# Minibinder mutations against a Paenibacillus nuclear transport factor 2 family protein

The target was a nuclear transport factor 2 family protein from Paenibacillus.

Target sequence: MLTSLANPIQKFIEATNDHNMKALLSVFNDSSVVSDHGRDFSGLKEIKEWADTYYIGMNVTLEIKEATGTGDNYFVSTVVTGDFEGGPFPFDFHFSVNNDVIACLEIIG

Starting binder sequence: SMGLLALLVKMVRVARALRERLGITREDSRRIVRVAYETFRKTGDEDVVLEYARRLREARSAEEVRRVIREEARRLQ

Modelled complex:
């Protein structure tokens, strides 16, 4: 399942579960967008702020439940845990990949 | 508009403040956050969750907190 995903997505998931900010940021660039339910974080500075505040900073851990997609577009169904009471929480991640970089990540709960 | 992860962080902080002020249980804390998550997933409307958070912050006892949680949870059915 993880190995069926494009390389930058595999690295994103591994970095998330290692809580490794440097590795996480390495799969994005200044054209990348992370969109959390319609709230956009564009470019490396804003993506780092998002990750520091809401993602890596909350010790988010992903369990993959389902992964589908080919080429440049992937849908990954997950269960999120972390420094949140009341979990685990289902979250869907939509990835667009371009040139070994995540161009867009849309997070849907 | 606020993202879902940001909303969860807000609700965790609400629950922590209520634990300190009113001594609510860990189970109450978990329900606060779970109900907020479910409400946002169902409605897509952050204002509904923010009103729920306001009612929680205004609660004067653990019993009142539990009543607010139950009322919000019933709207999900």
């Amino acid at each position: 399942m993880l190995t069926s995903l494009a390389n930058p997505i595999q690295k994103f998931i591994e970095a998330t579960n290692d809580h490794n900010m440097k590795a996480l940021l390495s799969v994005f660039n200044d054209s990348s967008v992370v969109s959390d339910h319609g709230r956009d974080f564009s470019g490396l500075k804003e993506i780092k702020e998002w990750a520091d505040t809401y993602y890596i900073g909350m010790n988010v851990t992903l369990e993959i439940k389902e992964a589908t997609g080919t080429g440049d577009n992937y849908f990954v169904s997950t269960v999120v845990t972390g420094d949140f009471e009341g979990g685990p929480f289902p979250f869907d991640f939509h990835f667009s990949v371009n040139n070994d970089v995540i161009a867009c990540l849309e997070i849907i709960g | 508009s606020m993202g879902l992860l940001a909303l969860l962080v807000k609700m965790v902080r609400v629950a922590r403040a209520l634990r300190e002020r009113l001594g609510i249980t860990r189970e109450d804390s978990r329900r606060i956050v779970r109900v907020a998550y479910e409400t946002f997933r169902k409605t897509g409307d952050e204002d509904v969750v923010l009103e729920y958070a306001r009612r929680l912050r205004e609660a004067r006892s653990a019993e009142e907190v539990r009543r607010v949680i139950r009322e919000e949870a019933r709207r999900l059915q």

All structures and changes in binding described here were computed, and none was checked by experiment.

## Tyr37 to Leu

The Tyr37 to Leu mutant was predicted to be less able to bind than the starting design. In the binder's second helix, Tyr37 had rested against target Phe89 and Pro90 and hydrogen bonded to the Pro90 backbone. Leucine kept only the Phe89 contact. Binder Arg41 took over the interactions with Pro90, but apparently could not make up for the missing ring. The starting design remained the current lead.

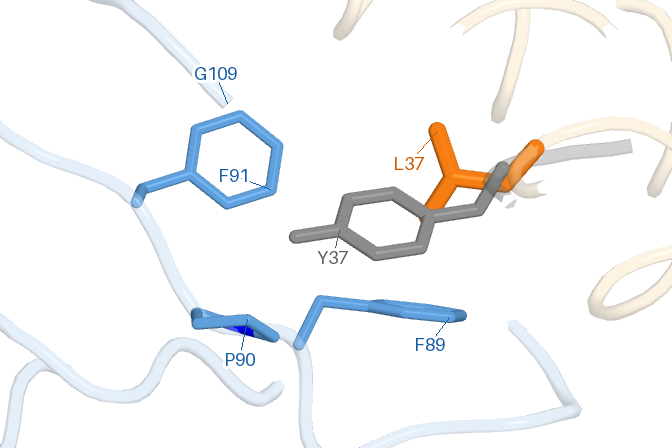
Tyr37 to Leu, with the old side chain in gray, the new one in orange, and target Phe89, Pro90, Phe91 and Gly109 in blue. In every panel, a dashed line is a polar contact in that particular model; the text follows the consensus of the predictions, so the two can differ.

## Leu4 to Tyr and Tyr37 to Phe

For Leu4 to Tyr combined with Tyr37 to Phe, the predicted outcome was a gain of affinity. In the first helix, Tyr4 kept leucine's backbone hydrogen bond to target Asp36 and its packing on Phe91 and Gly109, while also reaching His37. Binder Phe37 gave up the hydrogen bond to target Pro90 but lay against Phe89, Pro90 and Phe91. Broader aromatic packing plausibly outweighed that loss and the loss of binder Arg41's bond to target Gly109, though neither mutation could be credited alone. Both entered the current lead.

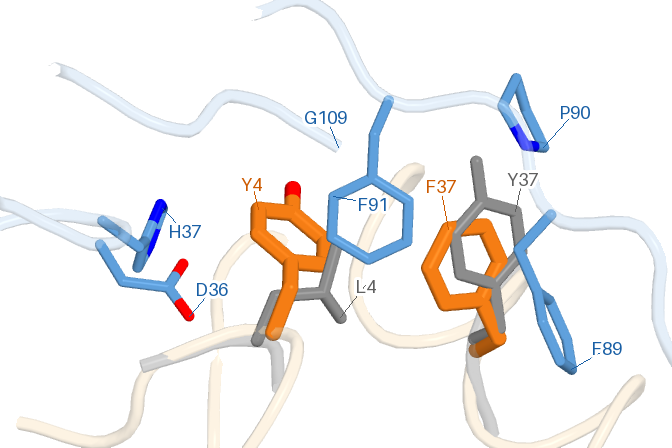
Leu4 to Tyr and Tyr37 to Phe, shown with target Asp36, His37, Phe89, Pro90, Phe91 and Gly109.

## Arg34 to Pro

The computed consequence of Arg34 to Pro was greatly weakened binding. From the second helix, Arg34 had hydrogen bonded to the backbone of target Gly86 and Pro88 and packed on Gly86. The mutant could not be placed reliably on the target. Proline cannot donate those bonds and tends to disrupt helices, so either effect could have been responsible. The mutation was dropped.

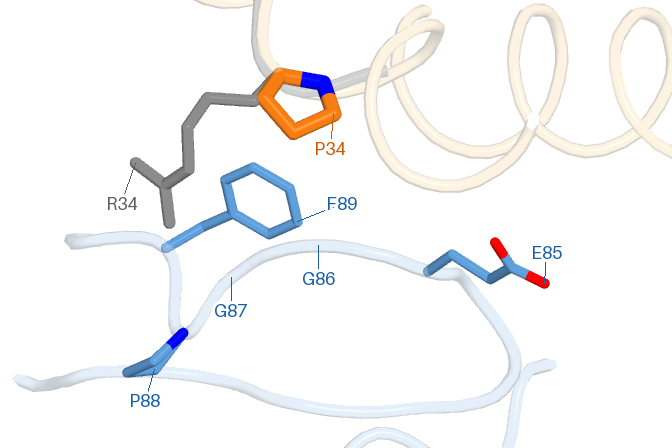
Arg34 to Pro beside the target stretch from Glu85 to Phe89.

## Glu38 to Tyr

After Glu38 to Tyr, the predicted affinity was higher. Glu38, in the second helix, had made no lasting contact, whereas tyrosine settled against target Pro90. Binder Arg34 also gained packing on target Phe89. Aromatic rings stack well on proline, so the mutation probably put an idle position to use. Tyr38 joined the current lead.

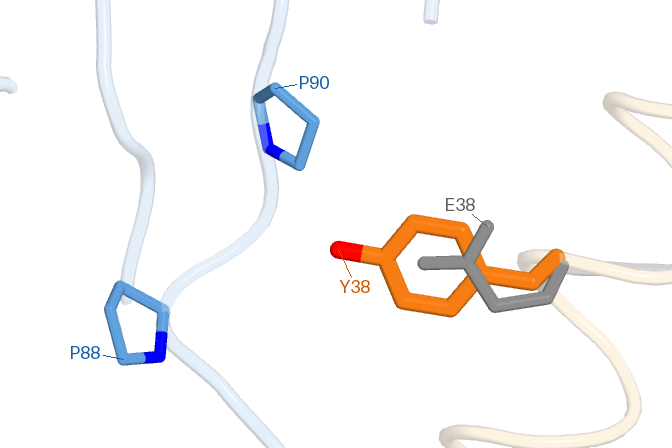
Glu38 to Tyr near target Pro88 and Pro90.

## Arg16 to Ala

Our model estimated that Arg16 to Ala sharply diminished binding. The mutant had no dependable bound arrangement, even though Arg16, in the first helix, had not touched the target consistently. The contacts therefore did not explain the result. The current lead kept its arginine.

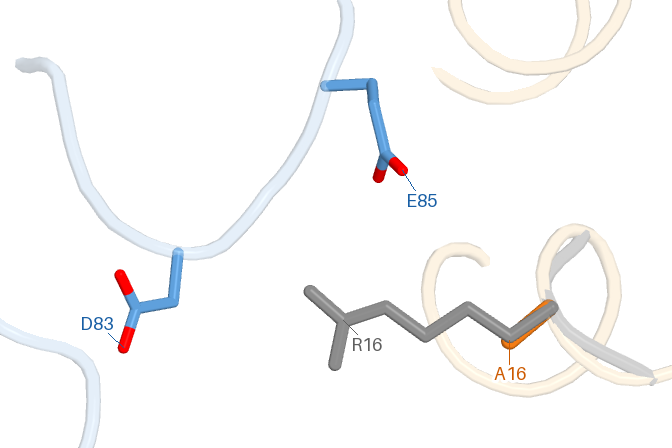
Arg16 to Ala, with the mutant laid onto the earlier design's pose, near target Asp83 and Glu85.

## Arg16 to Met

Arg16 to Met was likely a major setback for predicted binding. Again no convincing complex emerged, and there was no stable contact whose loss could be blamed. Since a long neutral side chain fared as poorly as a short one, arginine's charge may have mattered, perhaps by attracting target Asp83 and Glu85 from a distance or by supporting the binder's fold. Arg16 stayed.

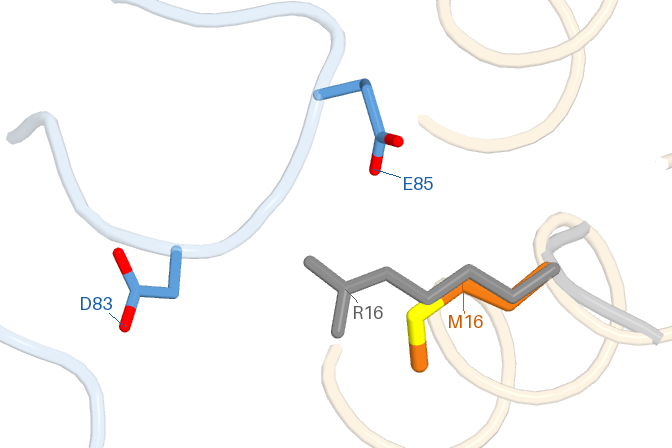
Arg16 to Met, superimposed on the earlier design's pose, with target Asp83 and Glu85.

## Val12 to Asn

The Val12 to Asn mutation was predicted to leave the binder better able to bind. Valine, in the first helix, had only packed on target Phe84. Asparagine kept that contact and added hydrogen bonds to the backbone of Asp83 and Glu85, while binder Arg26 gained a salt bridge to target Glu85. An amide probably suited this loop because it could pair with backbone groups that valine could not satisfy. Asn12 was carried into the current lead.

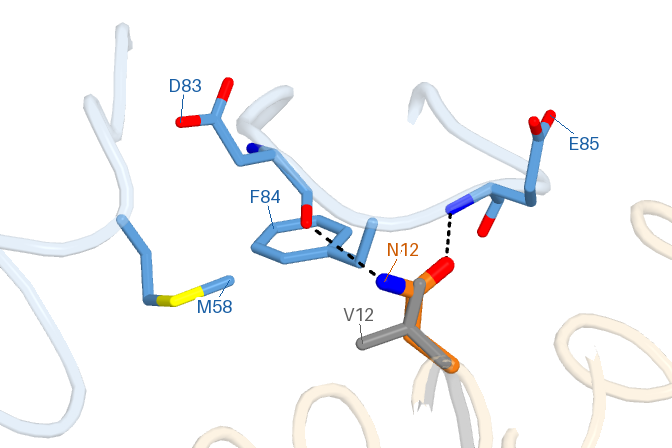
Val12 to Asn among target Met58, Asp83, Phe84 and Glu85.

## Tyr4 to Trp

For Tyr4 to Trp, the prediction was essentially no change in affinity. Tryptophan kept tyrosine's contacts with target Asp36, His37, Phe91 and Gly109 and extended to Ile108. Binder Met2 gained a backbone hydrogen bond to target His37 and binder Leu5 reached target Tyr54, but binder Arg41 lost its bond to target Gly109, which had reappeared in the current lead. The site seemed to accommodate a larger ring without rewarding it, and Tyr4 was retained.

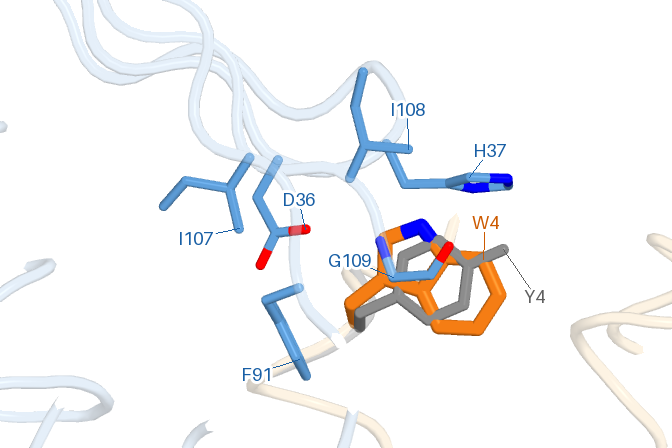
Tyr4 to Trp with target Asp36, His37, Phe91, Ile107, Ile108 and Gly109.

## Asn12 to Gln

The modelled consequence of Asn12 to Gln was roughly preserved binding. The longer amide kept the packing on target Phe84 and the bond to the Glu85 backbone, trading the Asp83 bond for packing on Glu85. Binder Ser29 and Arg30 stopped packing on that glutamate, although Ser29 now hydrogen bonded to it. Either amide appeared able to engage the loop. The current lead kept Asn12.

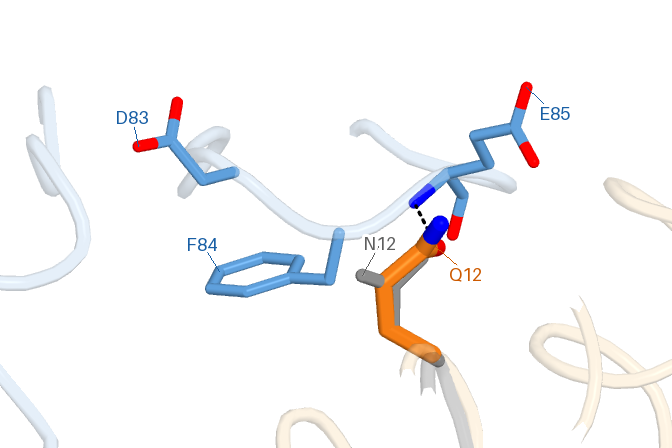
Asn12 to Gln alongside target Asp83, Phe84 and Glu85.

## Leu8 to Phe and Arg26 to Tyr

After Leu8 to Phe and Arg26 to Tyr, the computed affinity was much lower. In the first helix, Phe8 met the same target residues as leucine: Phe84, Phe89 and Phe91. In the second, Tyr26 replaced a salt bridge to target Glu85 with simple packing. Binder Ser29 and Arg30 also stopped packing on Glu85, and binder Ser1 lost its bond to target His37. Crowding at position 8 and the missing charge at 26 were both plausible causes, but could not be separated. Neither mutation was kept.

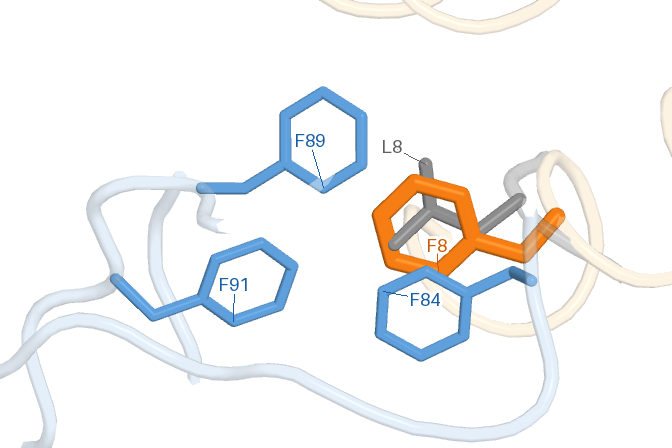
Leu8 to Phe amid target Phe84, Phe89 and Phe91.

## Ser1 to Gly

Our model estimated that Ser1 to Gly made little difference to binding. At the binder's N terminus, serine had hydrogen bonded to the backbone of target His37, while glycine only grazed Arg39. A bond from a presumably mobile chain end seemed to be worth little. The current lead was unchanged.

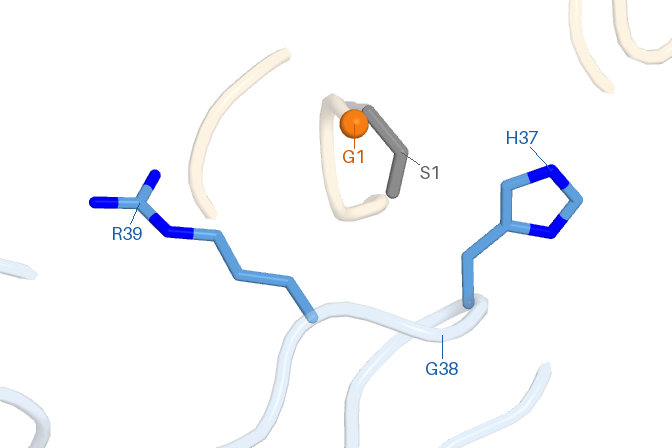
Ser1 to Gly near target His37, Gly38 and Arg39.

## Ala73 to Glu

Ala73 to Glu was likely a wash for predicted affinity. This position in the fourth helix made no sustained target contact with either side chain, which probably explained its tolerance. Binder Arg30 lost a hydrogen bond to the backbone of target Gly87 at no evident cost. Ala73 was left in place.

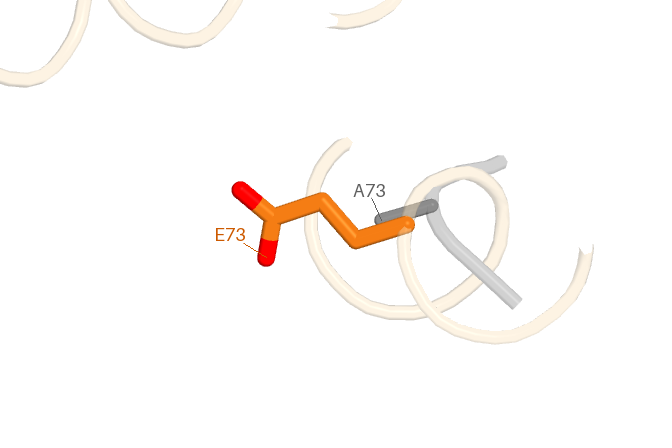
Ala73 to Glu, with no target residue close enough to be drawn.

## Met2 to Pro and Tyr38 to Glu

The mutant carrying Met2 to Pro and Tyr38 to Glu was predicted to be far less able to bind. Position 2, in the N-terminal loop, went from brushing target His37 to brushing Arg39, while Glu38 gave up tyrosine's packing on target Pro90. Binder Ser1, Ser29 and Val33 also lost interactions with target His37, Glu85 and Phe89, respectively. Undoing the earlier gain at position 38 probably contributed, but the proline's share was unknown. Both mutations were discarded.

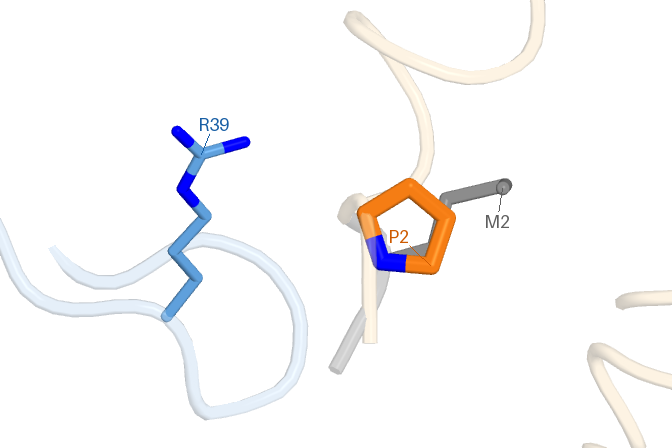
Met2 to Pro beside target Arg39.

## Arg19 to Phe and Arg41 to Gln

For Arg19 to Phe together with Arg41 to Gln, the predicted outcome was a loss of affinity. Arg19, in the first helix, had formed a salt bridge with target Glu85, and phenylalanine found no steady partner. Gln41, in the second helix, preserved arginine's packing on target Gly109 and the bond to its backbone. Binder Leu5 gained target Tyr54, but binder Ser1, Arg30 and Arg34 lost bonds to the target backbone. The broken salt bridge was a natural suspect, although each mutation removed a positive charge and neither was isolated. Both arginines stayed.

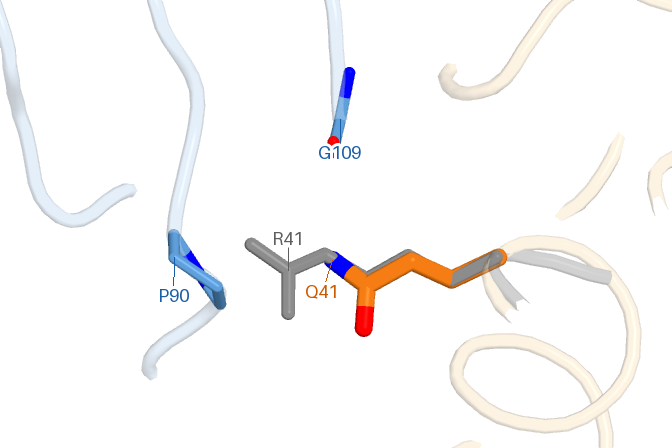
Arg41 to Gln with target Pro90 and Gly109.

## Arg41 to Glu

The expected consequence of Arg41 to Glu was weakened binding. Glutamate still packed on target Gly109 but no longer hydrogen bonded to its backbone. Binder Ser1 also lost its bond to target His37, while binder Leu5 gained target Tyr54. Because the Gly109 bond had been lost before without a net penalty, the charge reversal may have mattered more, particularly as Gly109 ends the modelled target chain. The mutation was not adopted.

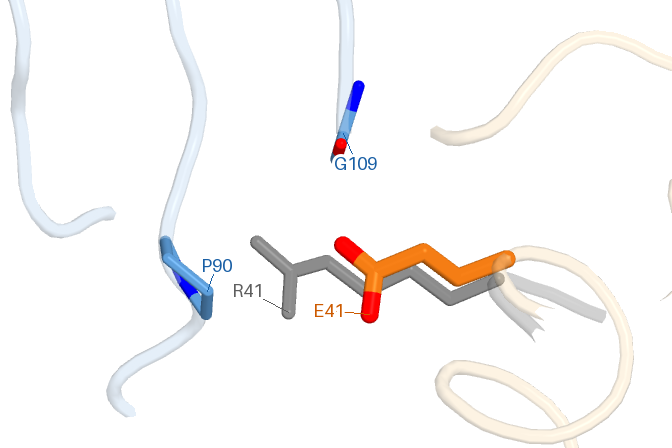
Arg41 to Glu next to target Pro90 and Gly109.

## Leu5 to Glu and Phe40 to His

After Leu5 to Glu and Phe40 to His, the predicted affinity was far lower, and no trustworthy complex was obtained. In the first helix, Leu5 had packed on target Trp50 and Phe91 and bonded through its backbone to Asp36. In the second, Phe40 had leaned on target His37. Placing a carboxylate among aromatic rings and near an aspartate was probably costly, but the histidine could also have contributed. The current lead took neither mutation.

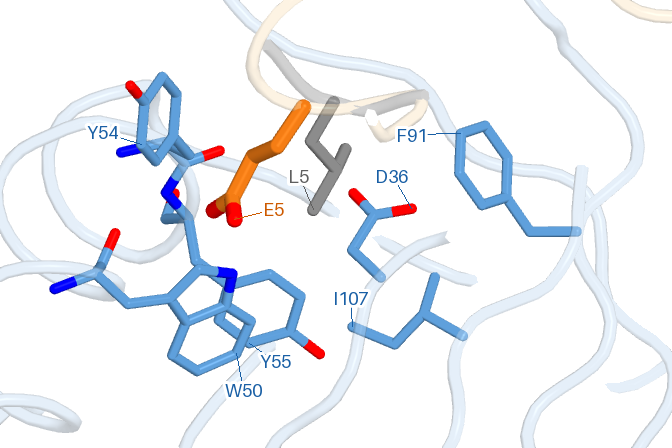
Leu5 to Glu, overlaid on the earlier design's pose, with target Asp36, Trp50, Tyr54, Tyr55, Phe91 and Ile107.

## Leu5 to Asn and Phe37 to Met

Our model estimated that Leu5 to Asn with Phe37 to Met severely diminished binding. The mutant's position on the target was too uncertain to assign contacts. It had replaced both the leucine against target Trp50 and Phe91 and the ring spanning target Phe89, Pro90, Phe91 and Gly109. Poorer hydrophobic packing at either site could have accounted for the result. Both mutations were set aside.

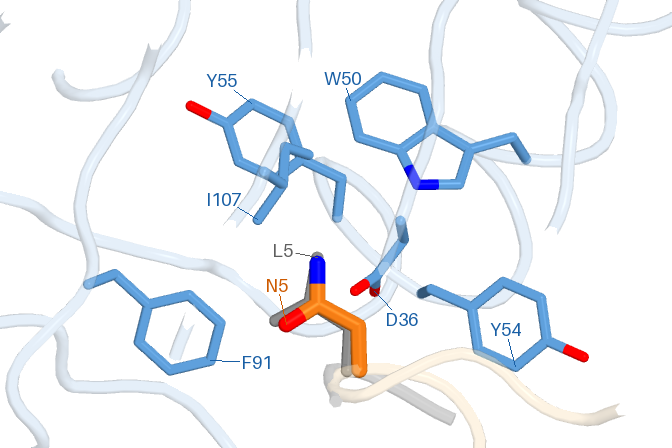
Leu5 to Asn, placed on the earlier design's pose, among target Asp36, Trp50, Tyr54, Tyr55, Phe91 and Ile107.

## Ser29 to Ala

Ser29 to Ala was likely neutral for predicted binding. Serine, in the second helix, had packed on target Glu85, and alanine made only glancing contact. Binder Arg34 meanwhile gained a hydrogen bond to the backbone of target Pro88. The hydroxyl appeared dispensable, but with nothing gained overall, Ser29 stayed.

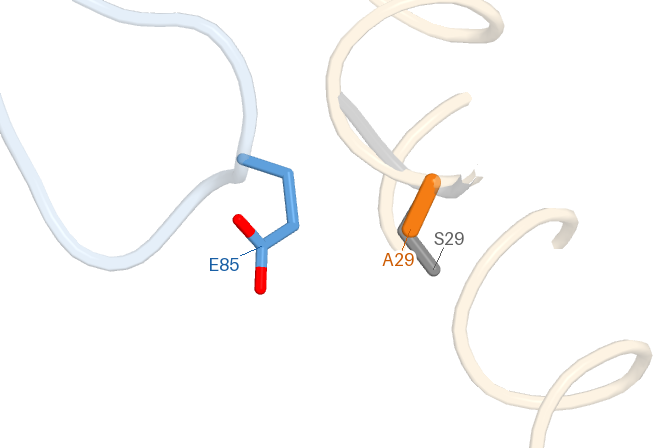
Ser29 to Ala beside target Glu85.

## Phe37 to Met

The Phe37 to Met mutant was predicted to be much less able to bind. Methionine still touched target Phe89 and Phe91 but lost Pro90 and Gly109. Binder Arg30 also lost its bond to target Gly87, and binder Arg34 its packing on target Phe89. As with leucine earlier, hydrophobicity without a flat ring seemed insufficient here. This mutation was damaging enough alone that the preceding mutant with Asn5 said little about position 5. Phe37 was retained.

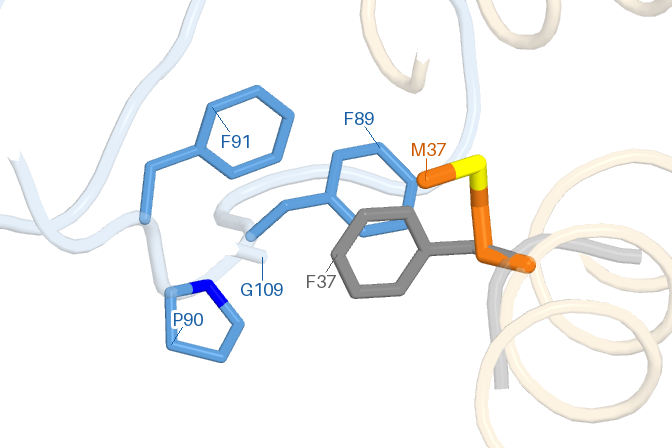
Phe37 to Met with target Phe89, Pro90, Phe91 and Gly109.

## The final design and the target's preferences

The best design carried Leu4 to Tyr, Val12 to Asn, Tyr37 to Phe and Glu38 to Tyr. It was predicted to bind far better than the starting design, with a confidently modelled interface.

Final binder sequence: SMGYLALLVKMNRVARALRERLGITREDSRRIVRVAFYTFRKTGDEDVVLEYARRLREARSAEEVRRVIREEARRLQ

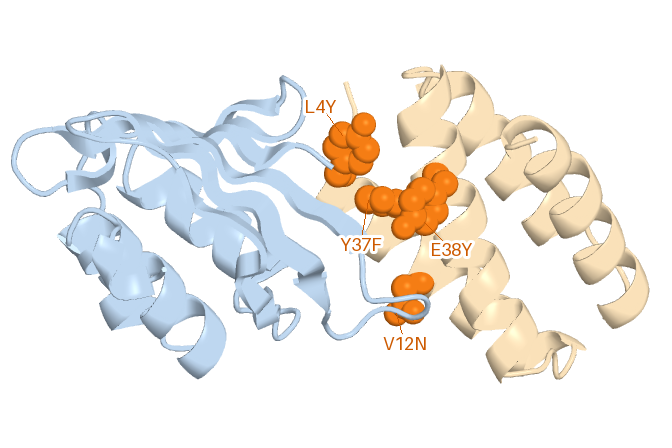
The whole final complex, with the target in pale blue, the binder in pale orange, and side chains that differ from the start as orange spheres.

The predictions favored aromatic rings at binder positions 37 and 38, covering the target strand from Phe89 to Phe91, and accepted Tyr or Trp at position 4 beside target His37 and Phe91. Binder Leu5, Ala6, Leu8 and Val9 covered the hydrophobic surface formed by target Trp50, Tyr54, Met58, Phe84, Phe89 and Phe91, and binder Phe40 met target His37. None of these five was mutated alone, so keeping them was the cautious choice.

Along the target loop from Asp83 to Gly87, the predictions favored polar partners: Asn or Gln at binder position 12, and Arg34 bonding to the loop's backbone. Binder Arg19 and Arg26 paired with target Glu85, though their individual value was not established. Arg16 appeared important despite lacking a steady contact, and arginine was preferred to glutamate at position 41, by target Gly109.

Binder positions 1, 29 and 73 tolerated the mutations tried. The predictions argued against Leu or Met at 37, Pro at 34, Ala or Met at 16, and Glu at 38 or 41.